The target is a DUF1642 domain-containing protein from Listeria.

Target sequence: MIKSGEYTCINGKEYKVILKDKNGKSYIISDKKESDFQKYADGIYEKEIDLEQLENLYYIIPKAVYEGNNFMIRPNMKNEGICLGTNDSELAKELKFERTDKYLYEKWVPESEIEIMEERKNIPLN

Starting nanobody, numbered sequentially rather than by an antibody scheme: QWQLVESGGGLVQAGGSLRLSCTASGFISIHGAKGWYRQTAGNEREWVAAINFDGDTNYADSVKGRFTISRDNAKNTVYLQMNSLKPEDTAVYYCAAAFGFDIDNPAAFLYWGQGTPVTVSS

In silico complex, binder last:
Amino acid sequence: MIKSGEYTCINGKEYKVILKDKNGKSYIISDKKESDFQKYADGIYEKEIDLEQLENLYYIIPKAVYEGNNFMIRPNMKNEGICLGTNDSELAKELKFERTDKYLYEKWVPESEIEIMEERKNIPLN
Amino acid sequence: QWQLVESGGGLVQAGGSLRLSCTASGFISIHGAKGWYRQTAGNEREWVAAINFDGDTNYADSVKGRFTISRDNAKNTVYLQMNSLKPEDTAVYYCAAAFGFDIDNPAAFLYWGQGTPVTVSS
């Protein structure tokens, strides 16, 4: 699964973080049942957390490397390949992306033609 | 799981004001940039405004000085205050969320609400 958004690492395991839901509560998410996690949906378990107890918080931005260039990974509803996105019209023309909105170019490529990279940025805990 | 819910649209006379709200829930990042886009019938969606988590903003030239974007990070909610409305502002307004901090790049805005219609009568 492609990771995106807020994460924390606890005892060597990386968890997706949901910060301050509509009730002001924060959670970590696991794909497996663990101690003190409650089932939210199939394959999704959640545990309420106190932000003061986290040792770290960071943001993951996934990028696809395709033909030597980095692209945004767009939502994919077809379950076939990866949807690449860019606002660079010259690069889009060169690599035969389709214009799908005023400033948005997209191309569907096989997963085998890309490498997934992650940009990670620390979020200060205060 | 991705949910963006807009509200506050409606019918208003030219020169009037409206305030749009958008609440993000589920797996939508609280730290990611948020924005507003609009679309008139038969046209492509047009960027309107964006705001990052730190409160930095960017606006399309056509709305500068009239529209103000703001956010309430505790509620994962973004607002668009629209003043001095013109008939040209008539559109369906969409809330959008980025997975990242870039407020200058429409391609970074990956998720969209269903939209709230705004009609400005002359």
């Amino acid at each position: 699964m492609i990771k995106s958004g807020e994460y924390t690492c606890i005892n060597g395991k990386e968890y997706k973080v949901i910060l301050k839901d509509k009730n002001g509560k924060s959670y970590i998410i696991s794909d497996k049942k663990e101690s003190d996690f409650q089932k939210y949906a199939d394959g999704i378990y959640e545990k309420e957390i106190d932000l003061e107890q986290l040792e770290n918080l960071y943001y993951i931005i996934p990028k696809a490397v395709y033909e030597g260039n980095n692209f945004m990974i767009r939502p994919n509803m077809k379950n076939e390949g990866i949807c690449l996105g860019t606002n660079d019209s010259e690069l889009a023309k060169e690599l035969k992306f389709e214009r799908t909105d005023k400033y948005l170019y997209e191309k569907w490529v096989p997963e085998s033609e890309i490498e997934i990279m992650e940009e990670r940025k620390n979020i200060p805990l205060n | 799981q991705w949910q963006l819910v807009e509200s506050g649209g409606g019918l208003v006379q030219a020169g009037g004001s409206l305030r749009l709200s958008c609440t993000a829930s589920g797996f939508i990042s609280i730290h990611g940039a948020k924005g507003w886009y609009r679309q008139t019938a038969g046209n492509e969606r047009e960027w309107v405004a964006a705001i990052n988590f730190d409160g930095d903003t960017n606006y399309a030239d056509s709305v500068k000085g009239r529209f103000t974007i703001s956010r309430d990070n505790a509620k994962n909610t973004v607002y668009l205050q629209m003043n001095s409305l013109k008939p040209e502002d008539t559109a369906v307004y969409y809330c959008a969320a980025a997975f990242g901090f870039d407020i200058d790049n429409p391609a970074a805005f990956l998720y969209w609400g269903q939209g709230t219609p705004v009609t400005v009568s002359s």

All structures and binding outcomes described here are predicted, and none has been measured.

What happens when the binder's CDR1 takes F27M/H31Y? The variant is expected to be a weaker binder than the starting design, which remains the reference for comparison. Binder F27 only grazes target I18, while H31 hydrogen-bonds to target E6 through both backbone and side chain and lies against target I123. Tyrosine may not reproduce that geometry, but the variant has no reliable placement from which to read new contacts.

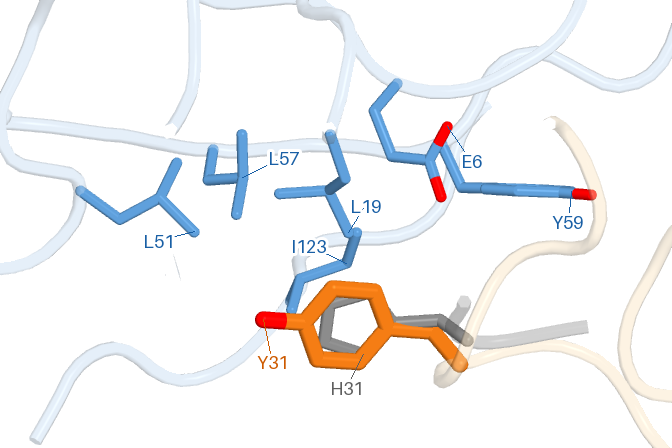
H31Y near target E6, Y59 and I123, with the old side chain gray, the new one orange and target residues blue. Throughout, dashed lines are the polar contacts of just the one model drawn; the description keeps to bonds found in a majority of the models.

How does H31G/N105D, spanning CDR1 and CDR3, compare? It is expected to be a much weaker binder, and its position on the target is uncertain. Glycine removes the side chain that met target E6 and I123. Binder N105 hydrogen-bonded to target N87, and aspartate exchanges its amide donor for a negative charge. Either change could be responsible.

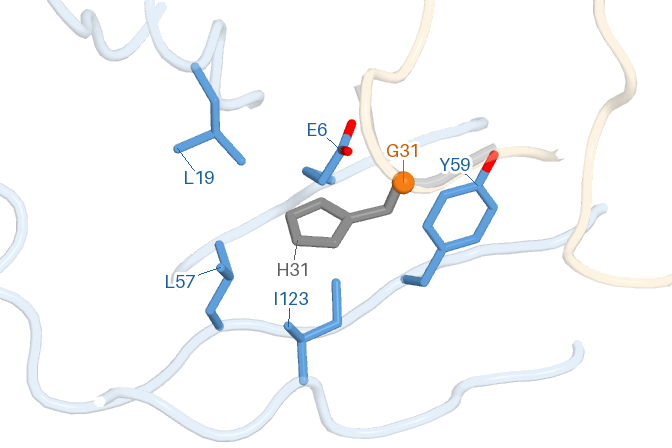
H31G, overlaid on the reference pose, near target E6, Y59 and I123.

What about G32Y/F109D, which adds a ring to CDR1 and takes one from CDR3? A much weaker binder is expected, with no dependable model of the complex. In the reference, binder G32 just brushes target Y59, as F109 does target R74. Such light contacts do not explain the drop, which may instead involve loop shape.

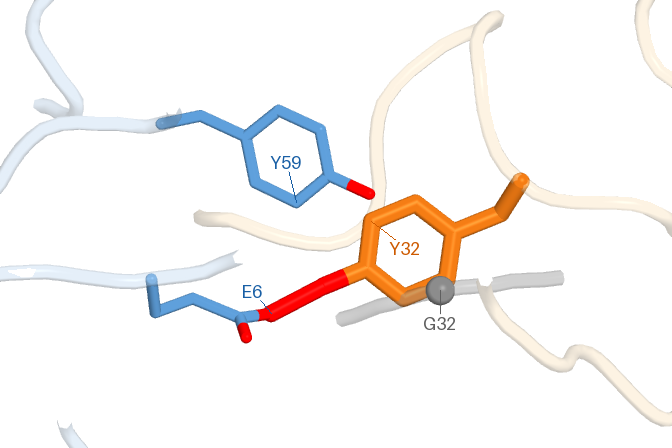
G32Y beside target E6 and Y59.

How does the binder respond to S29I/F99R, in CDR1 and CDR3? This variant is expected to be a far weaker binder and cannot be placed with confidence. Isoleucine lacks the hydroxyl with which S29 hydrogen-bonded to target E6 and Y59. Arginine brings a long, positive side chain to where F99 rested against target S4. Their separate costs are unknown.

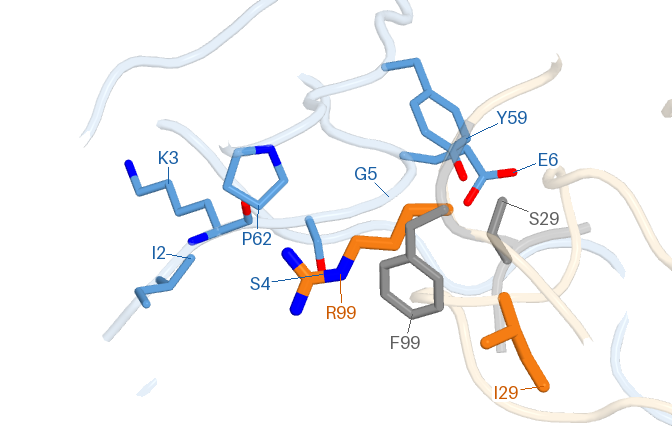
S29I/F99R, superimposed on the reference pose, near target S4, G5, E6 and Y59.

What does I30P/F109I do to those same loops? It gives what is expected to be a weaker binder, with an unresolved binding mode. Binder I30 touched target L19 and made a backbone hydrogen bond to target E6. Proline restricts the backbone and has no amide hydrogen, so it could disturb that arrangement. Losing the F109 ring near target R74 may also contribute.

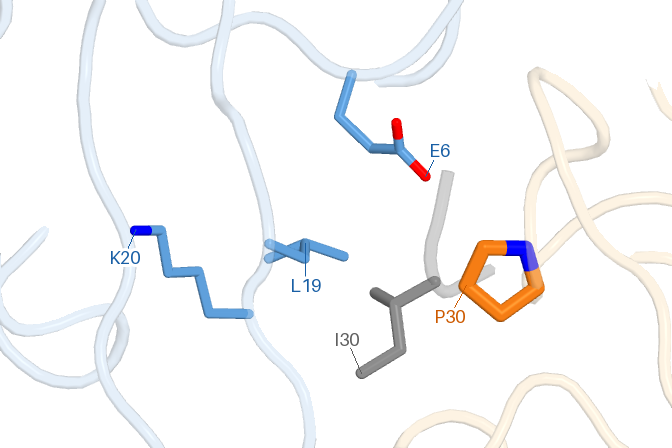
I30P beside target E6, L19 and K20.

What if CDR1 carries S29Y/H31E? The expectation is a much weaker binder, and no trustworthy pose emerges. Both original residues hydrogen-bonded to target E6. Glutamate at 31 would bring a negative charge toward that acidic side chain, making repulsion plausible, while tyrosine needs far more room than serine.

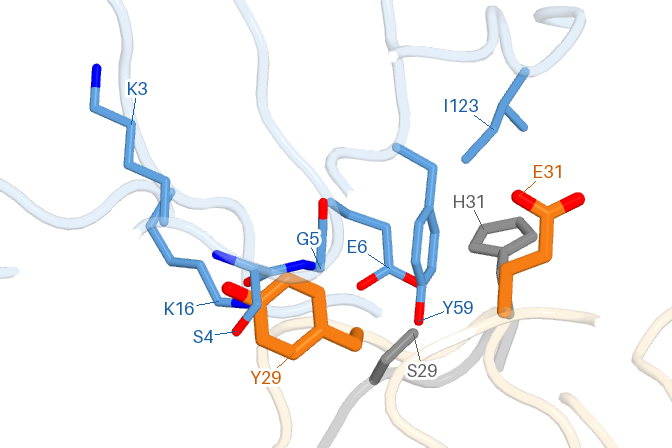
S29Y/H31E, laid over the reference pose, near target E6, Y59 and I123.

How does A107S/L110I fare in CDR3? Although both mutations are conservative, it is expected to be a far weaker binder. The backbone of binder A107 hydrogen-bonded to target R74, and L110 lay against target R74 and P75. An added hydroxyl or a shifted branch might spoil a close fit, but the variant's placement is too uncertain to tell.

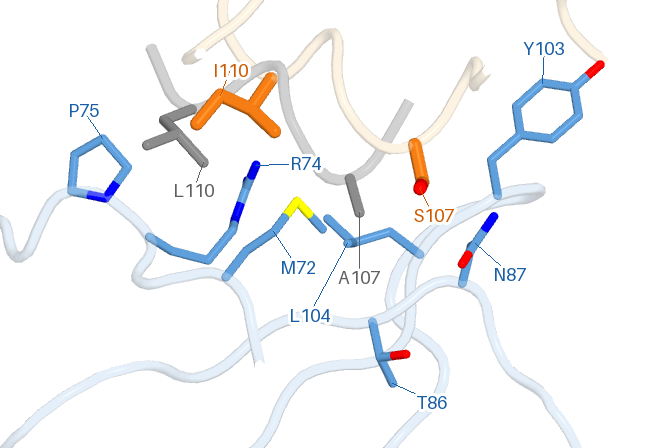
A107S/L110I near target M72, R74, P75 and T86.

What comes of I30T/G32I in CDR1? A much weaker binder is expected, with no settled position on the target. Threonine offers target L19 less hydrophobic surface than isoleucine did. At binder position 32, near target Y59, a branched residue replaces glycine and could restrict the shapes the loop can adopt.

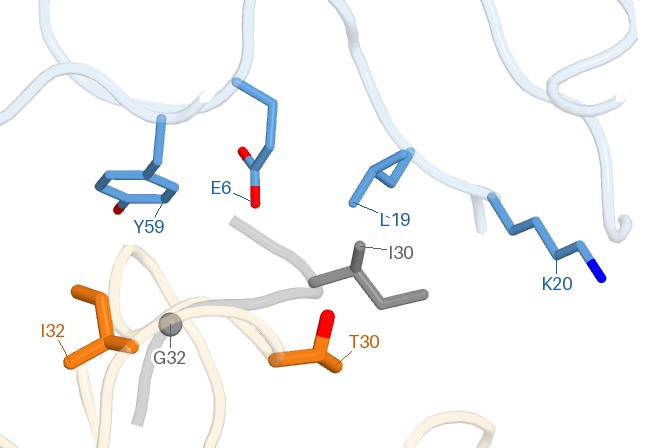
I30T/G32I near target E6, L19 and Y59.

What is the effect of F53Y/F99D, in CDR2 and CDR3? This variant is expected to be a stronger binder and becomes the reference. Where F99 simply leaned on target S4, aspartate hydrogen-bonds to target S4 and Y59, whose hydroxyls are natural partners for a carboxylate. Elsewhere, binder P106 gains contact with target N87 as N105 loses its hydrogen bond there. Position 53 makes no consistent target contact before or after, and the two mutations' contributions are not separated. Both carry forward.

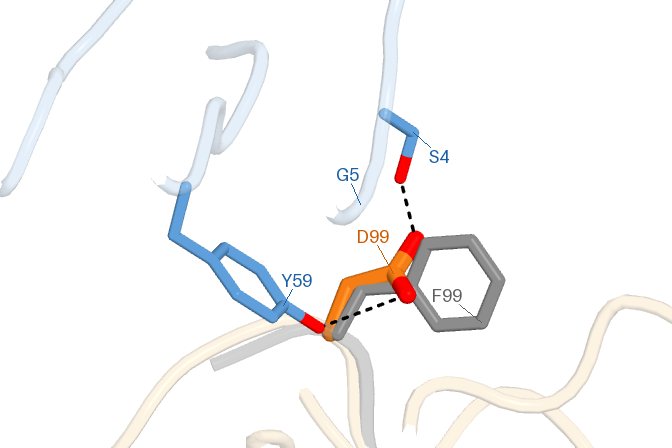
F99D beside target S4, G5 and Y59.

What does adding G100I/A107E to CDR3 do? The result is expected to be a much weaker binder, without a reliable pose. In the reference, the backbones of G100 and A107 hydrogen-bond to target Y59 and R74 respectively, and A107 nestles against target M72 and T86. Larger side chains may keep the loop from approaching so closely.

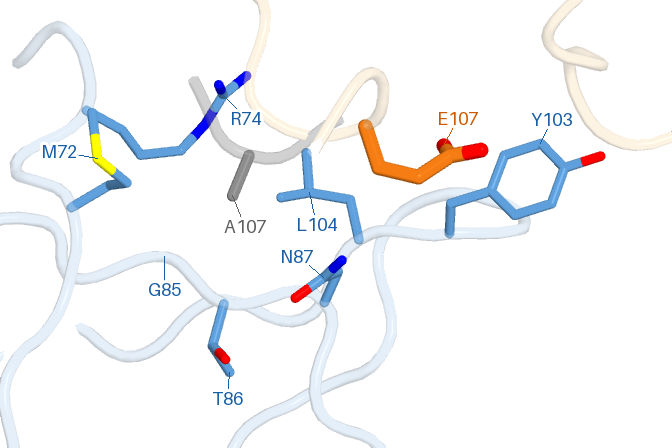
A107E, overlaid on the reference pose, near target M72, R74 and T86.

How about A98K/F101W, also in CDR3? It is expected to be a far weaker binder. Local contacts do not explain this: position 98 still skims target Y59, and tryptophan meets target Y59 and K121 as phenylalanine did. However, binder R45 and E46 lose their salt bridges to target D101 and K102, and D99 loses its hydrogen bond to target Y59. Binder N105 regains its bond to target N87. This pattern suggests a shift across the interface.

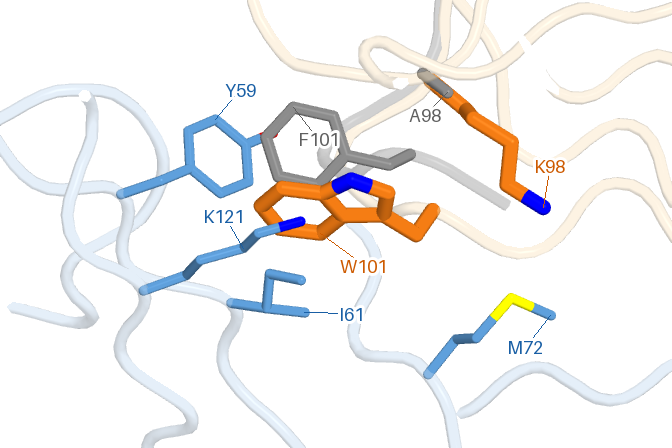
A98K/F101W near target Y59, I61 and K121.

Farther along CDR3, what follows from P106H/L110D? A much weaker binder is expected, and the complex is poorly defined. Binder P106 sat against target N87 and Y103, and L110 against target R74 and P75. Aspartate might seem a good partner for that arginine, but it gives up leucine's nonpolar surface, while histidine gives up proline's rigidity. Either loss could matter.

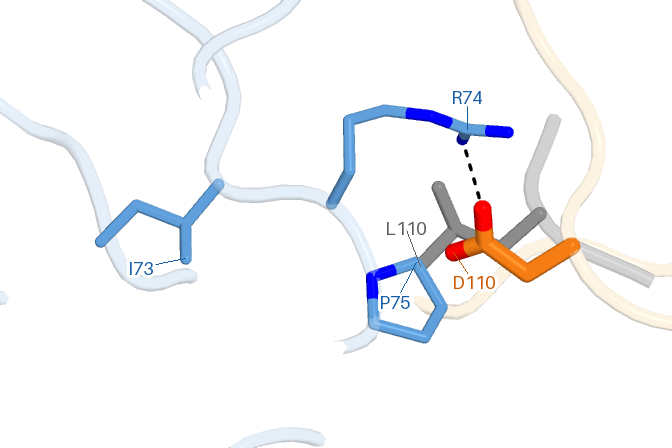
L110D beside target I73, R74 and P75.

How do the neighboring CDR3 mutations P106L/A107S perform? Together they are expected to make a far weaker binder. Leucine keeps proline's contact with target Y103 but not with N87. Serine retains the backbone hydrogen bond to target R74 and touches target G85 and T86, where alanine touched M72 and T86. These modest changes only partly account for so large a drop.

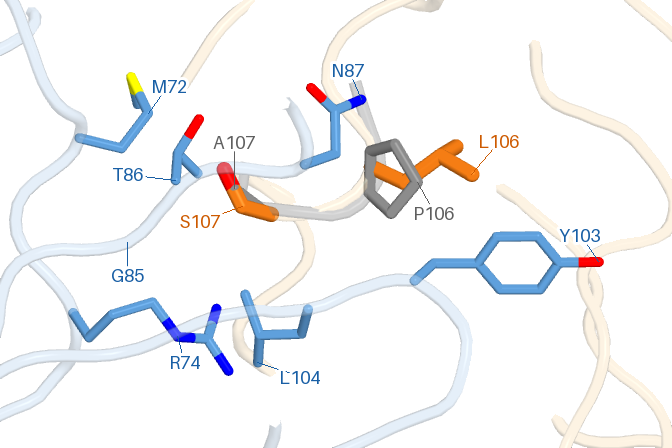
P106L/A107S among target M72, R74, T86, N87 and Y103.

What happens with G32L/F109Y, in CDR1 and CDR3? The variant is expected to be a much weaker binder. Leucine makes fuller contact with target Y59 than glycine did, and binder A107 reaches target N87. But binder S29 loses its hold on target Y59, F27 parts from target I18, and position 109 loses its backbone hydrogen bond to target R74. Added bulk may gain contact by displacing its neighbors.

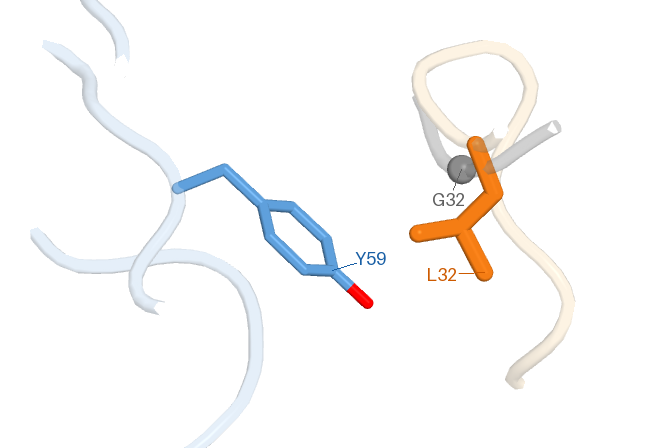
G32L beside target Y59.

Where does S29N/L110W, again in CDR1 and CDR3, leave the design? It is expected to be about as strong a binder as the reference, which stays in place. Asparagine keeps a hydrogen bond to target Y59 and touches G5, but drops the bond to target E6. Tryptophan stays on target R74 and trades P75 for target M72, G85 and L104. Other CDR3 residues gain contacts with target Y59, I61 and N87, while binder R45 and E46 lose their salt bridges and D99 its bond to target S4. Gains and losses may roughly cancel.

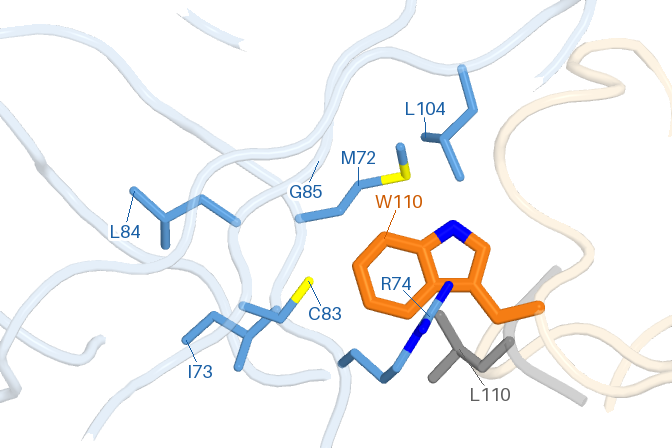
L110W among target M72, R74, G85 and L104.

What if H31R/F101E puts a positive charge in CDR1 and a negative one in CDR3? This variant is expected to be a much stronger binder and becomes the reference. Glutamate keeps contact with target Y59 and forms a salt bridge with target K121, which phenylalanine could only lean against. Arginine loses histidine's side-chain hydrogen bond to target E6, but keeps the backbone bond, adds one to target Y59, and still lies along target E6, Y59 and I123.

Meanwhile, binder S29 and D99 lose their hydrogen bonds to target Y59, and D99 settles against target S4 and G5. Better charge matching near target E6 and K121 is a plausible explanation, though neither mutation is tested alone.

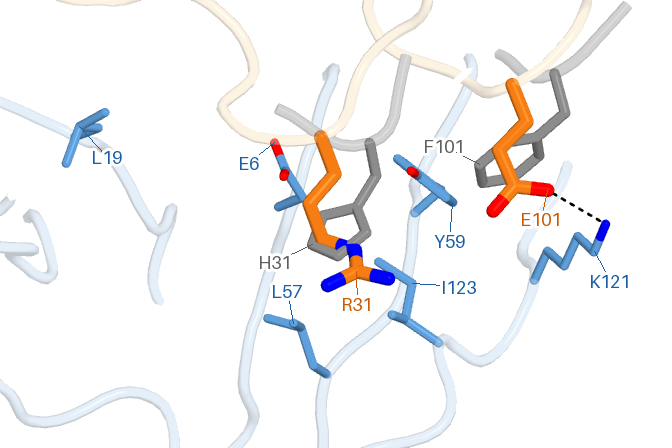
H31R/F101E near target E6, Y59, K121 and I123.

How does F27L/S29D in CDR1 change the picture? A far weaker binder is expected. In the current reference, F27 lies in a hydrophobic patch of target I18, I29, Y40 and I44, of which leucine reaches only I18. Aspartate replaces serine's hydrogen bond to target E6 with a close approach of like charges. Binder E101 also loses its salt bridge to target K121. Reduced burial and repulsion could both contribute.

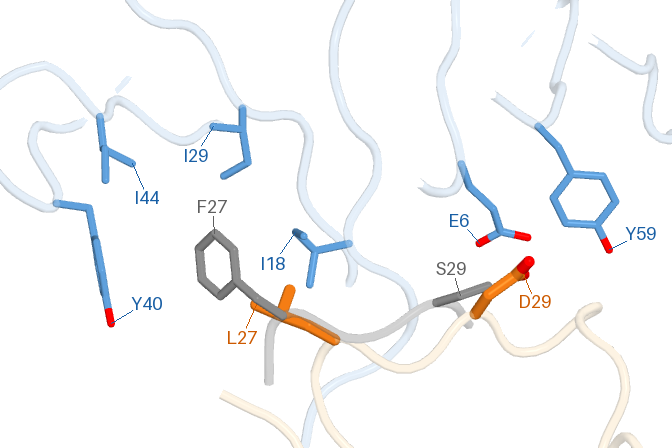
F27L/S29D near target E6, I18, I29, Y40 and I44.

What does D99G/A107R do in CDR3? It is expected to give a much weaker binder, with no convincing placement. Glycine removes the side chain that hydrogen-bonded to target S4. Arginine is probably hard to accommodate where alanine fitted against target M72, G85 and T86.

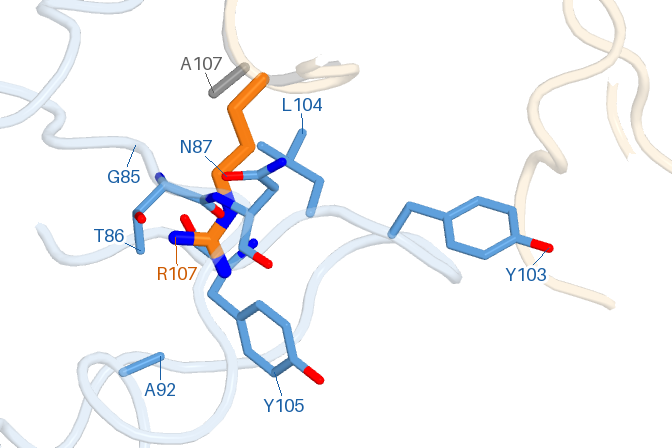
A107R, superimposed on the reference pose, near target G85, T86, N87 and Y103.

The best design overall carries H31R/F53Y/F99D/F101E. It is expected to be a much stronger binder than the starting nanobody, and its interface is predicted with confidence.

Its sequence: QWQLVESGGGLVQAGGSLRLSCTASGFISIRGAKGWYRQTAGNEREWVAAINYDGDTNYADSVKGRFTISRDNAKNTVYLQMNSLKPEDTAVYYCAAADGEDIDNPAAFLYWGQGTPVTVSS

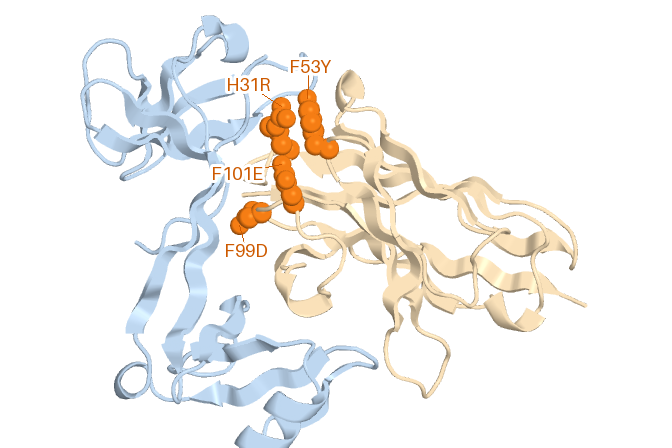
The final complex, with the target pale blue, the binder pale orange and side chains that differ from the start as orange spheres.

Because mutations come in pairs, what this target wants at any single position is an inference. In CDR1, the predictions favor an aromatic F27 in the hydrophobic patch around target I18, a nonpolar I30 against target V17 to L19, and a glycine at 32. Near target E6, they favor a small, neutral, polar residue at 29 and arginine at 31.

In CDR3, they favor acidic D99 and E101, facing target S4 and K121, with glycine between them. Compact P106 and A107 fit against target M72, G85 to N87 and Y103, while the backbones of A107 and F109 hydrogen-bond to target R74. Position 110 suits leucine, with tryptophan tolerated alongside S29N. The framework takes part too, with binder E44, R45 and E46 pairing with target R99, D101 and K102.

The predictions argue against acidic residues beside target E6, added bulk at binder positions 32, 100 and 107, and replacing F27, P106 or F109. They also give no advantage to variants that sacrifice the framework's salt bridges.